Q: What is the target, and where does the binder sit? These are the sequences.

Target: MNYTANQHRASRLKKLPPLRERFATDSGAQAAHRLFDICWRHAGGSTSPVAEFLVGLYNKNYAGGDPAWLCKWTDDATFDDIIATMRWIRANSQYEIHHVCSGDGGAVMLELMQRFELWPRREPE

Starting binder: SRKEIVKKYRKKARKVPFLEGPALFHAVEGLELIFNRRKDLAEGTGGTPESIKKHIAELKQKLIAKLQVIIAEYSEPSKKLAREMLKYVEKLPN

Predicted complex (target, then binder):
Amino acid sequence: MNYTANQHRASRLKKLPPLRERFATDSGAQAAHRLFDICWRHAGGSTSPVAEFLVGLYNKNYAGGDPAWLCKWTDDATFDDIIATMRWIRANSQYEIHHVCSGDGGAVMLELMQRFELWPRREPE
Amino acid sequence: SRKEIVKKYRKKARKVPFLEGPALFHAVEGLELIFNRRKDLAEGTGGTPESIKKHIAELKQKLIAKLQVIIAEYSEPSKKLAREMLKYVEKLPN
């Protein structure tokens, strides 16, 4: 079943929603939000390993990230944010990654998936 | 039949709204992990009994918290499944 064709009715998010108020002083949530911000600032035709990482935390069937690339080629600040994001998910596993953003959580992930073309083409096994 | 319970909830999770599905699948995976660790405890493998019991308790607590967030923040199809799972999980021994 192709879910992506039936989910494209929402308007595109031009601006990243701000950090969710409940996490206003949470440094791990802030780190995750900075990773989302990278994806909003650097839209392109090719898949970004940072976007794949975030989508993979949300839905493993769309992307898994590329740990080797993330370790070898990101700058220190981005790598530190990736580690802090993983620690935040570990400590806050009741939430999904997009809960660091305010507003309708699904809209952020839909935009990220659309922007970087991270969609399943068929139902996974 | 623990496998049948996991299969049932996975099947139901496929029917919730598309953007909400991943949270439900994560919850089902958490339940499956609890079952795997209880099997480890019963078979005497995968750690000391004390460490395995501690991990099971932590997983149960995390799973309950996740189901409660789904009940609080998601649409009715997802809330309904999360409530059903929560009732089941609350009956599980630590």
């Amino acid at each position: 079943m192709n879910y992506t064709a039936n989910q494209h009715r929402a308007s595109r998010l031009k601006k990243l929603p701000p950090l969710r108020e409940r996490f206003a002083t949470d440094s791990g949530a802030q780190a995750a939000h900075r990773l989302f911000d990278i994806c909003w600032r650097h839209a392109g035709g090719s898949t970004s390993p940072v976007a794949e990482f975030l989508v993979g935390l949300y839905n493993k069937n769309y992307a898994g990230g590329d740990p080797a690339w993330l370790c070898k080629w990101t700058d220190d600040a981005t790598f530190d944010d990736i580690i802090a994001t993983m620690r935040w998910i570990r400590a806050n596993s009741q939430y999904e990654i997009h809960h660091v953003c305010s507003g309708d959580g699904g809209a952020v992930m839909l935009e990220l998936m659309q922007r970087f073309e991270l969609w399943p083409r068929r139902e996974p096994e | 039949s623990r496998k049948e319970i996991v299969k049932k909830y996975r099947k139901k999770a496929r029917k919730v709204p598309f953007l909400e599905g991943p949270a439900l699948f994560h919850a089902v995976e958490g339940l499956e992990l609890i079952f795997n660790r209880r099997k480890d405890l019963a078979e005497g493998t995968g750690g000391t009994p004390e460490s395995i019991k501690k991990h099971i308790a932590e997983l149960k607590q995390k799973l309950i918290a996740k189901l409660q967030v789904i009940i609080a923040e998601y649409s009715e199809p997802s809330k309904k499944l999360a409530r059903e799972m929560l009732k089941y999980v609350e009956k599980l021994p630590n």

A: The target is a DUF7673 family protein from Burkholderiaceae. The 94-residue minibinder lays its second and third helices across a site that includes target Arg20, Tyr58 to Tyr62, the Ser93 to Glu96 loop and His99. All structures and binding outcomes here are computed, not measured.

Q: Is Lys66→Asn + Val69→Ala a gain or a loss for binding?

A: A large predicted loss. In the third helix, binder Lys66 hydrogen-bonds to the backbone of target Ser93, rests against Gln94 and forms a salt bridge with Glu96. Binder Val69 covers target Gln94 and Tyr95. The shorter replacements probably cannot reach as far, and the variant has no reliable placement.

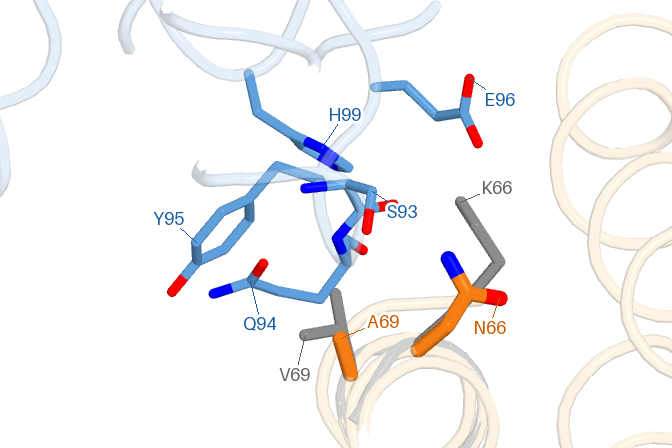
Lys66→Asn + Val69→Ala overlaid on the earlier pose, with old side chains gray, new ones orange, and target Ser93 to Glu96 and His99 blue. The close-ups each come from a single predicted structure, whose polar contacts are dashed; the description keeps to bonds found in a majority of the models.

Q: Relative to the parent, meaning the best design so far, is Gly21→Asn tighter or looser?

A: Much tighter, as modelled, and it becomes the parent. Neither residue keeps contact with the target, although binder Leu19 now reaches target Leu110. Replacing a flexible glycine may steady the second helix.

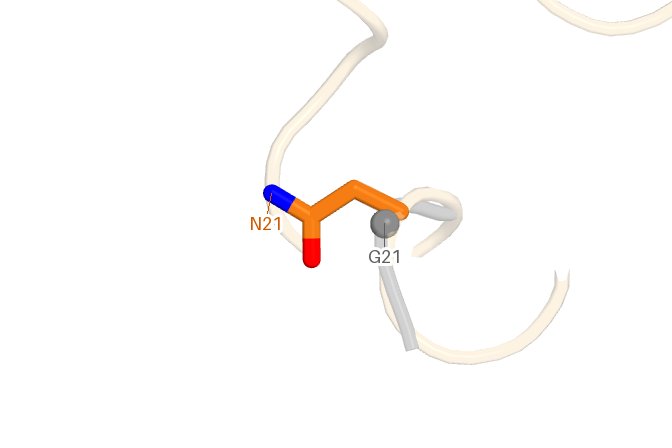
Gly21→Asn, with no target residue close enough to draw.

Q: True or false: Leu19→Ile + Lys62→Arg binds less well than the parent.

A: True, by prediction. In the second helix, binder Ile19 keeps leucine's backbone hydrogen bond to target Tyr58 and its packing against Gly106 and Leu110, adding Tyr3. In the third, binder Lys62 only grazes target Arg90 and Ser93, while Arg62 brings its positive charge near Arg90. Repulsion is plausible, but neither mutation is isolated.

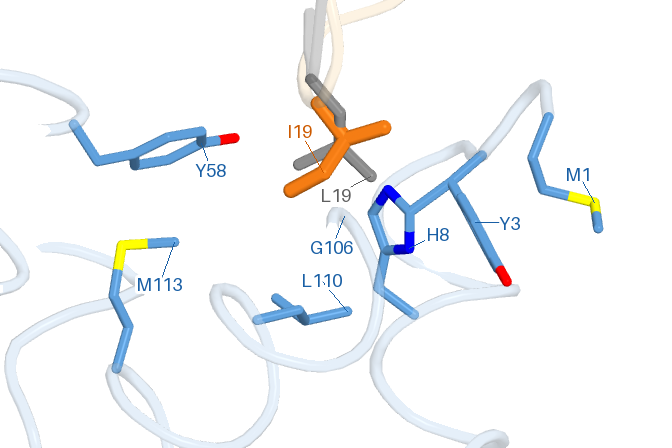
Leu19→Ile amid target residues including Tyr3, Tyr58, Gly106 and Leu110.

Q: Is Leu19→Ile + His26→Arg a gain or a loss?

A: A large computed loss. Binder Ile19 contacts target Tyr58 and Gly106 but misses Leu110. Further along that helix, binder His26 hydrogen-bonds to target Glu96, whereas the longer Arg26 merely brushes Gly56, Leu57 and Lys60. Both changes could contribute.

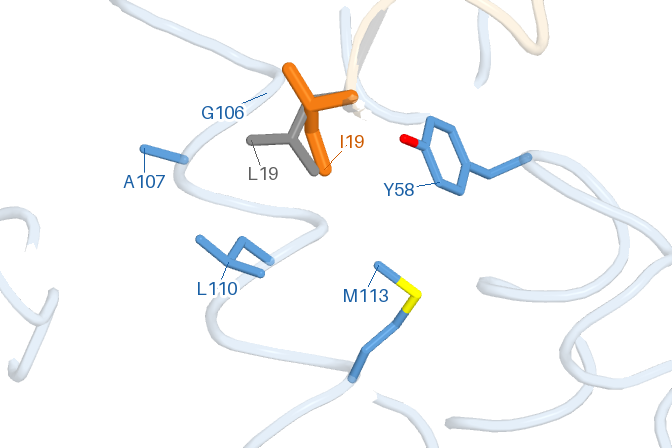
Leu19→Ile with target Tyr58, Gly106, Ala107, Leu110 and Met113.

Q: Does Arg38→Lys make a tighter or a looser binder?

A: Neither; predicted affinity is about the same, so the parent stays. This second-helix position keeps its charge and has no lasting target contact either way.

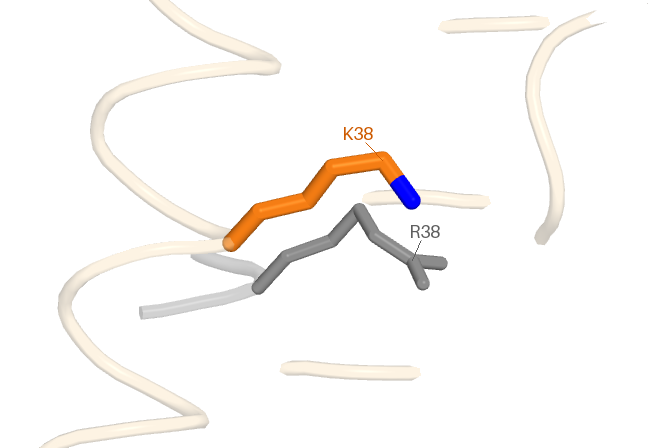
Arg38→Lys, with no target residue in drawing range.

Q: True or false: Glu73→Asp + Tyr74→Trp weakens binding.

A: True, and the predicted drop is large. At the third helix's end, binder Glu73 pairs with target Arg20, while the shorter Asp73 pairs with Arg22. In the following loop, binder Tyr74 lies against target His99, while the bulkier Trp74 meets Glu96 and His98. Similar chemistry apparently cannot make up for altered reach and shape.

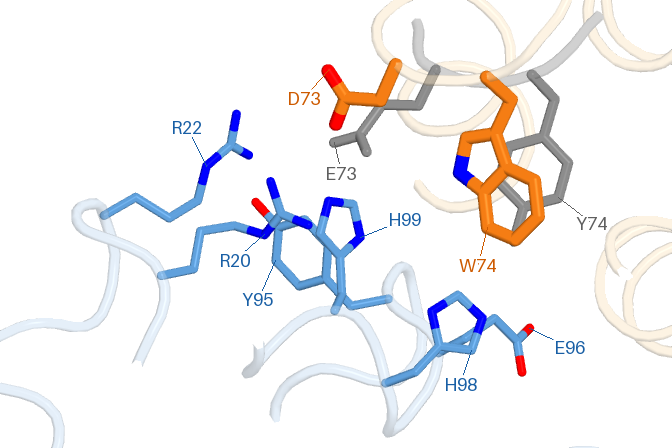
Glu73→Asp + Tyr74→Trp near target Arg20, Arg22, Glu96, His98 and His99.

Q: Does binding gain or lose with Phe18→Asp + Lys66→Asn?

A: It is predicted to lose heavily, with no dependable complex. In the parent's second helix, Phe18 nestles against target Tyr62 and Trp119, aromatic neighbors that likely suit a small charged aspartate poorly. Binder Lys66 also gives up the charge that pairs with target Glu96.

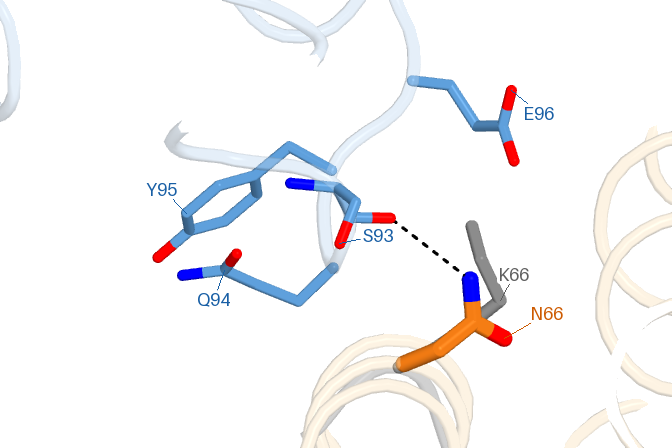
Lys66→Asn beside target Ser93, Gln94, Tyr95 and Glu96.

Q: Is Lys11→Arg + Gly47→Glu tighter or looser than the parent?

A: Tighter in the prediction, and both mutations carry forward. Binder position 11 is in the first helix and 47 in a loop. Neither steadily touches the target before or after, so contacts do not explain the gain.

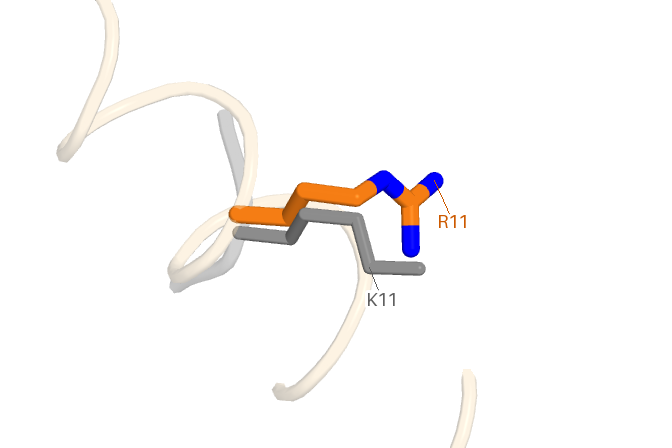
Lys11→Arg, with no target residue near enough to show.

Q: True or false: Phe25→Gln + Gly30→Ala falls short of the parent.

A: False; it is expected to bind better and becomes the parent. Both positions lie in the second helix without steady target contacts, but binder His26 now also leans on target Tyr58. Alanine favors helices more than glycine does, which may help, though the credit belongs to the pair.

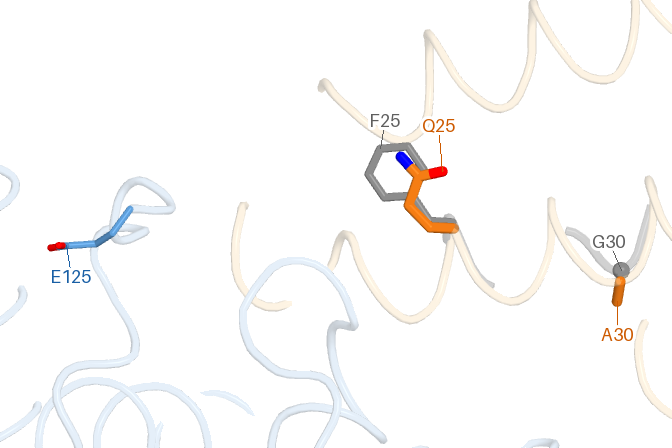
Phe25→Gln + Gly30→Ala with target Glu125.

Q: Is Glu29→Gln + Ala65→Asn a gain or a loss?

A: A modelled loss. Binder Glu29, in the second helix, forms a salt bridge with target Lys60, which neutral Gln29 scarcely touches. Binder Ala65, in the third, fits against target Gln94, which the larger, polar Asn65 only skims.

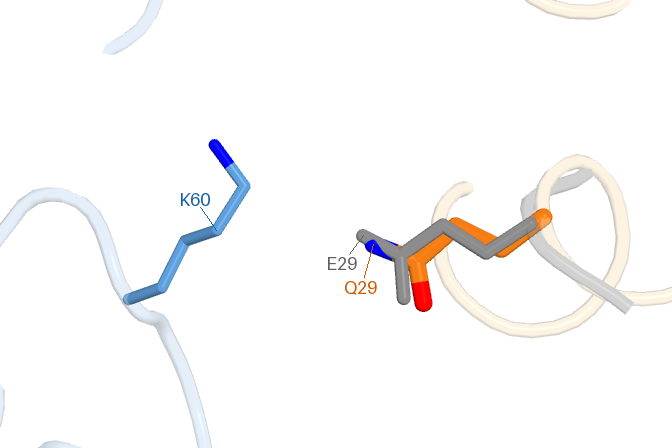
Glu29→Gln beside target Lys60.

Q: Is Leu33→Met + Lys66→Ile tighter or looser?

A: Far looser, by prediction. Binder position 33, in the second helix, makes no steady target contact either way. Binder Ile66 just grazes target Ser93 and Gln94, and lacks lysine's amino group for the hydrogen bond and the Glu96 salt bridge. That seems the likelier cause, though it is not isolated.

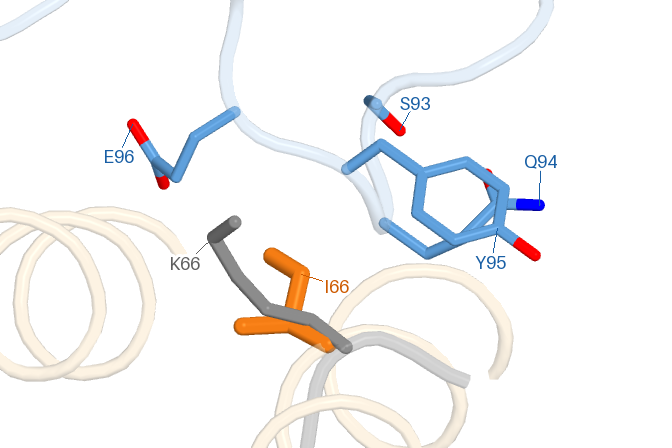
Lys66→Ile alongside target Ser93 to Glu96.

Q: True or false: Phe18→Met + Glu29→Arg binds less well than the parent.

A: True; computed binding is much weaker. Binder Met18 keeps target Trp119 but loses Tyr62, which the broad phenylalanine ring also reaches. Binder Arg29 still touches target Lys60, but like charges replace a salt bridge.

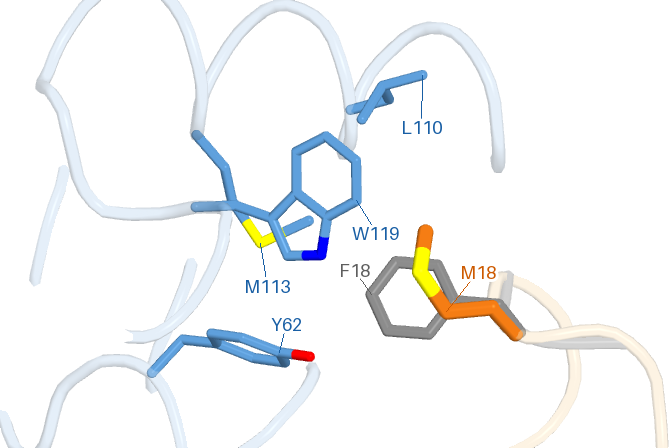
Phe18→Met with target Tyr62, Leu110, Met113 and Trp119.

Q: Does Glu29→His + Lys62→Leu bring a gain or a loss?

A: A predicted loss. Binder His29 lets go of target Lys60. In the current parent, Lys62 hydrogen-bonds to the backbone of target Arg90; nonpolar Leu62 instead rests on Ser93 and Gln94. Elsewhere, binder His26 loses target Tyr58, and binder Lys66 loses its hydrogen bond to target Ser93.

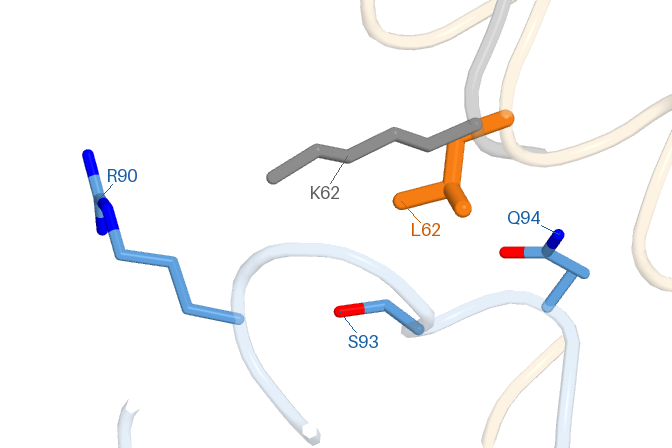
Lys62→Leu near target Arg90, Ser93 and Gln94.

Q: Against the parent, is Lys66→Ser + Glu73→Gln tighter or looser?

A: Much looser, as computed. Of lysine's partners, binder Ser66 retains only target Gln94. The parent's Glu73 now bridges both target Arg20 and Arg22, whereas Gln73 just brushes Tyr95 and His99. A new hydrogen bond from binder Tyr74 to target His99 apparently cannot offset the missing charge pairs.

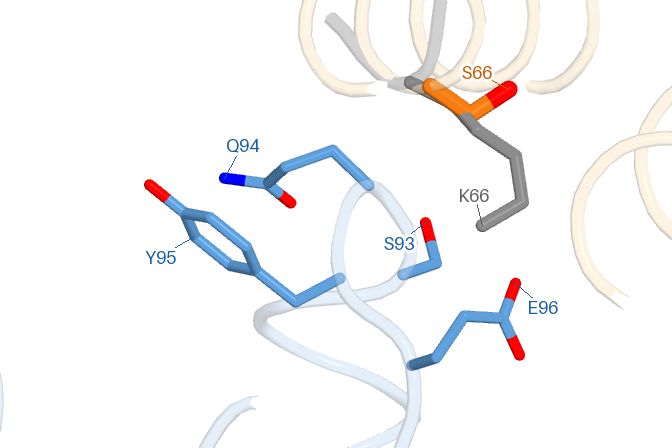
Lys66→Ser next to target Ser93 to Glu96.

Q: True or false: Glu29→Lys + Ala65→Val weakens binding.

A: True, by a wide predicted margin, and no trustworthy arrangement emerges. Binder Lys29 may repel target Lys60, glutamate's former partner, and branched Val65 may crowd target Gln94 where alanine fits.

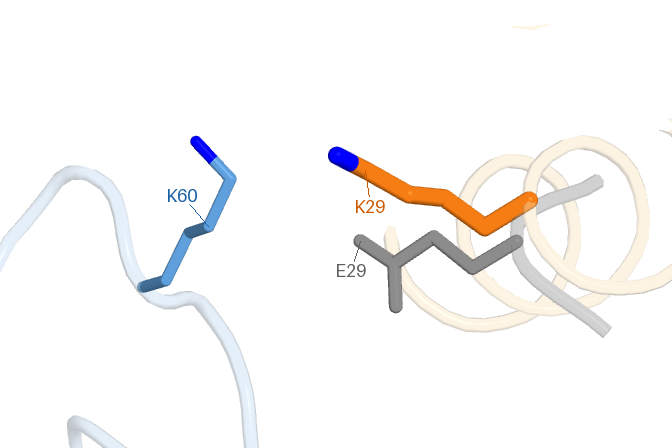
Glu29→Lys with target Lys60.

Q: Is Ala65→Ser + Glu73→Pro a gain or a loss?

A: A large modelled loss, with the binder's placement uncertain. Proline removes the charge that pairs with target Arg20 and Arg22 and may distort the third helix. Serine adds polarity where alanine meets target Gln94.

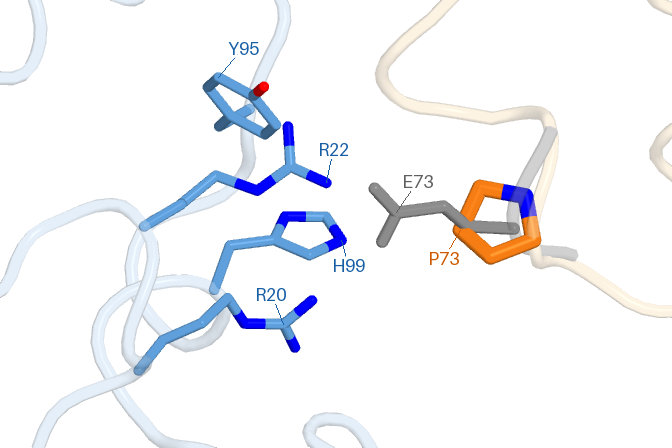
Glu73→Pro overlaid on the earlier pose, with target Arg20, Arg22, Tyr95 and His99.

Q: Is Leu19→Gln tighter or looser than the parent?

A: Looser, by prediction. Binder Gln19 keeps the backbone hydrogen bond to target Tyr58 and the Gly106 contact, but loses Leu110. A polar amide probably suits that hydrophobic neighbor less well than leucine does.

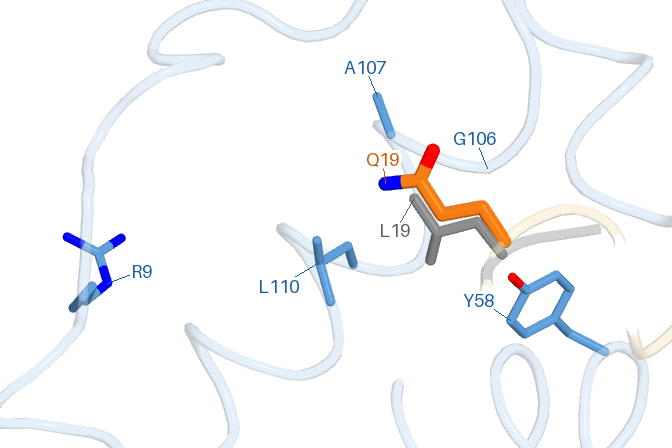
Leu19→Gln with target Arg9, Tyr58, Gly106, Ala107 and Leu110.

Q: Which design is best overall?

A: The one carrying Lys11→Arg + Gly21→Asn + Phe25→Gln + Gly30→Ala + Gly47→Glu. It is predicted to bind far better than the start, with a confidently modelled interface.

Final binder: SRKEIVKKYRRKARKVPFLENPALQHAVEALELIFNRRKDLAEGTGETPESIKKHIAELKQKLIAKLQVIIAEYSEPSKKLAREMLKYVEKLPN

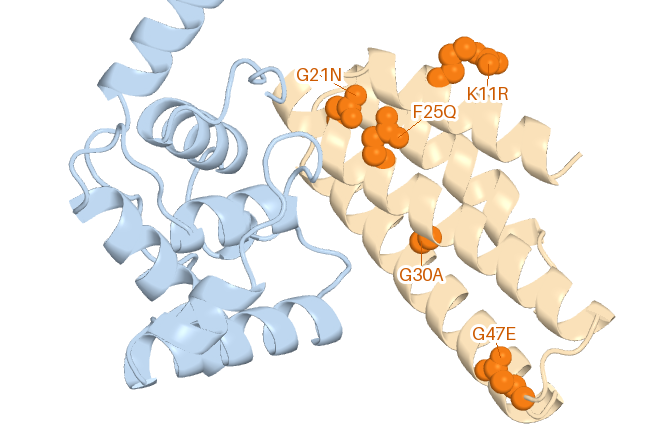
The final complex, with the target pale blue, the binder pale orange and side chains that differ from the start as orange spheres.

Q: What does this target want from a binder?

A: The predictions favor complementary charges: binder Glu29 for target Lys60, Lys66 for target Glu96, and Glu73 for target Arg20 and Arg22. They also favor an aromatic ring at binder position 18 against target Tyr62 and Trp119, and leucine at 19 against target Leu110. Binder His26 and Lys62 supply hydrogen bonds, compact Ala65 and Val69 fit against target Gln94, and binder Tyr74 covers target His99. Most of these positions change only in pairs, so their individual weights are uncertain.

The predictions disfavor variants that neutralize or reverse those charges, put polar groups on the hydrophobic contacts, or resize side chains that already fit. Every predicted gain comes from positions without steady target contact, and each improved variant replaces a glycine. That suggests keeping the contact residues and steadying the scaffold behind them.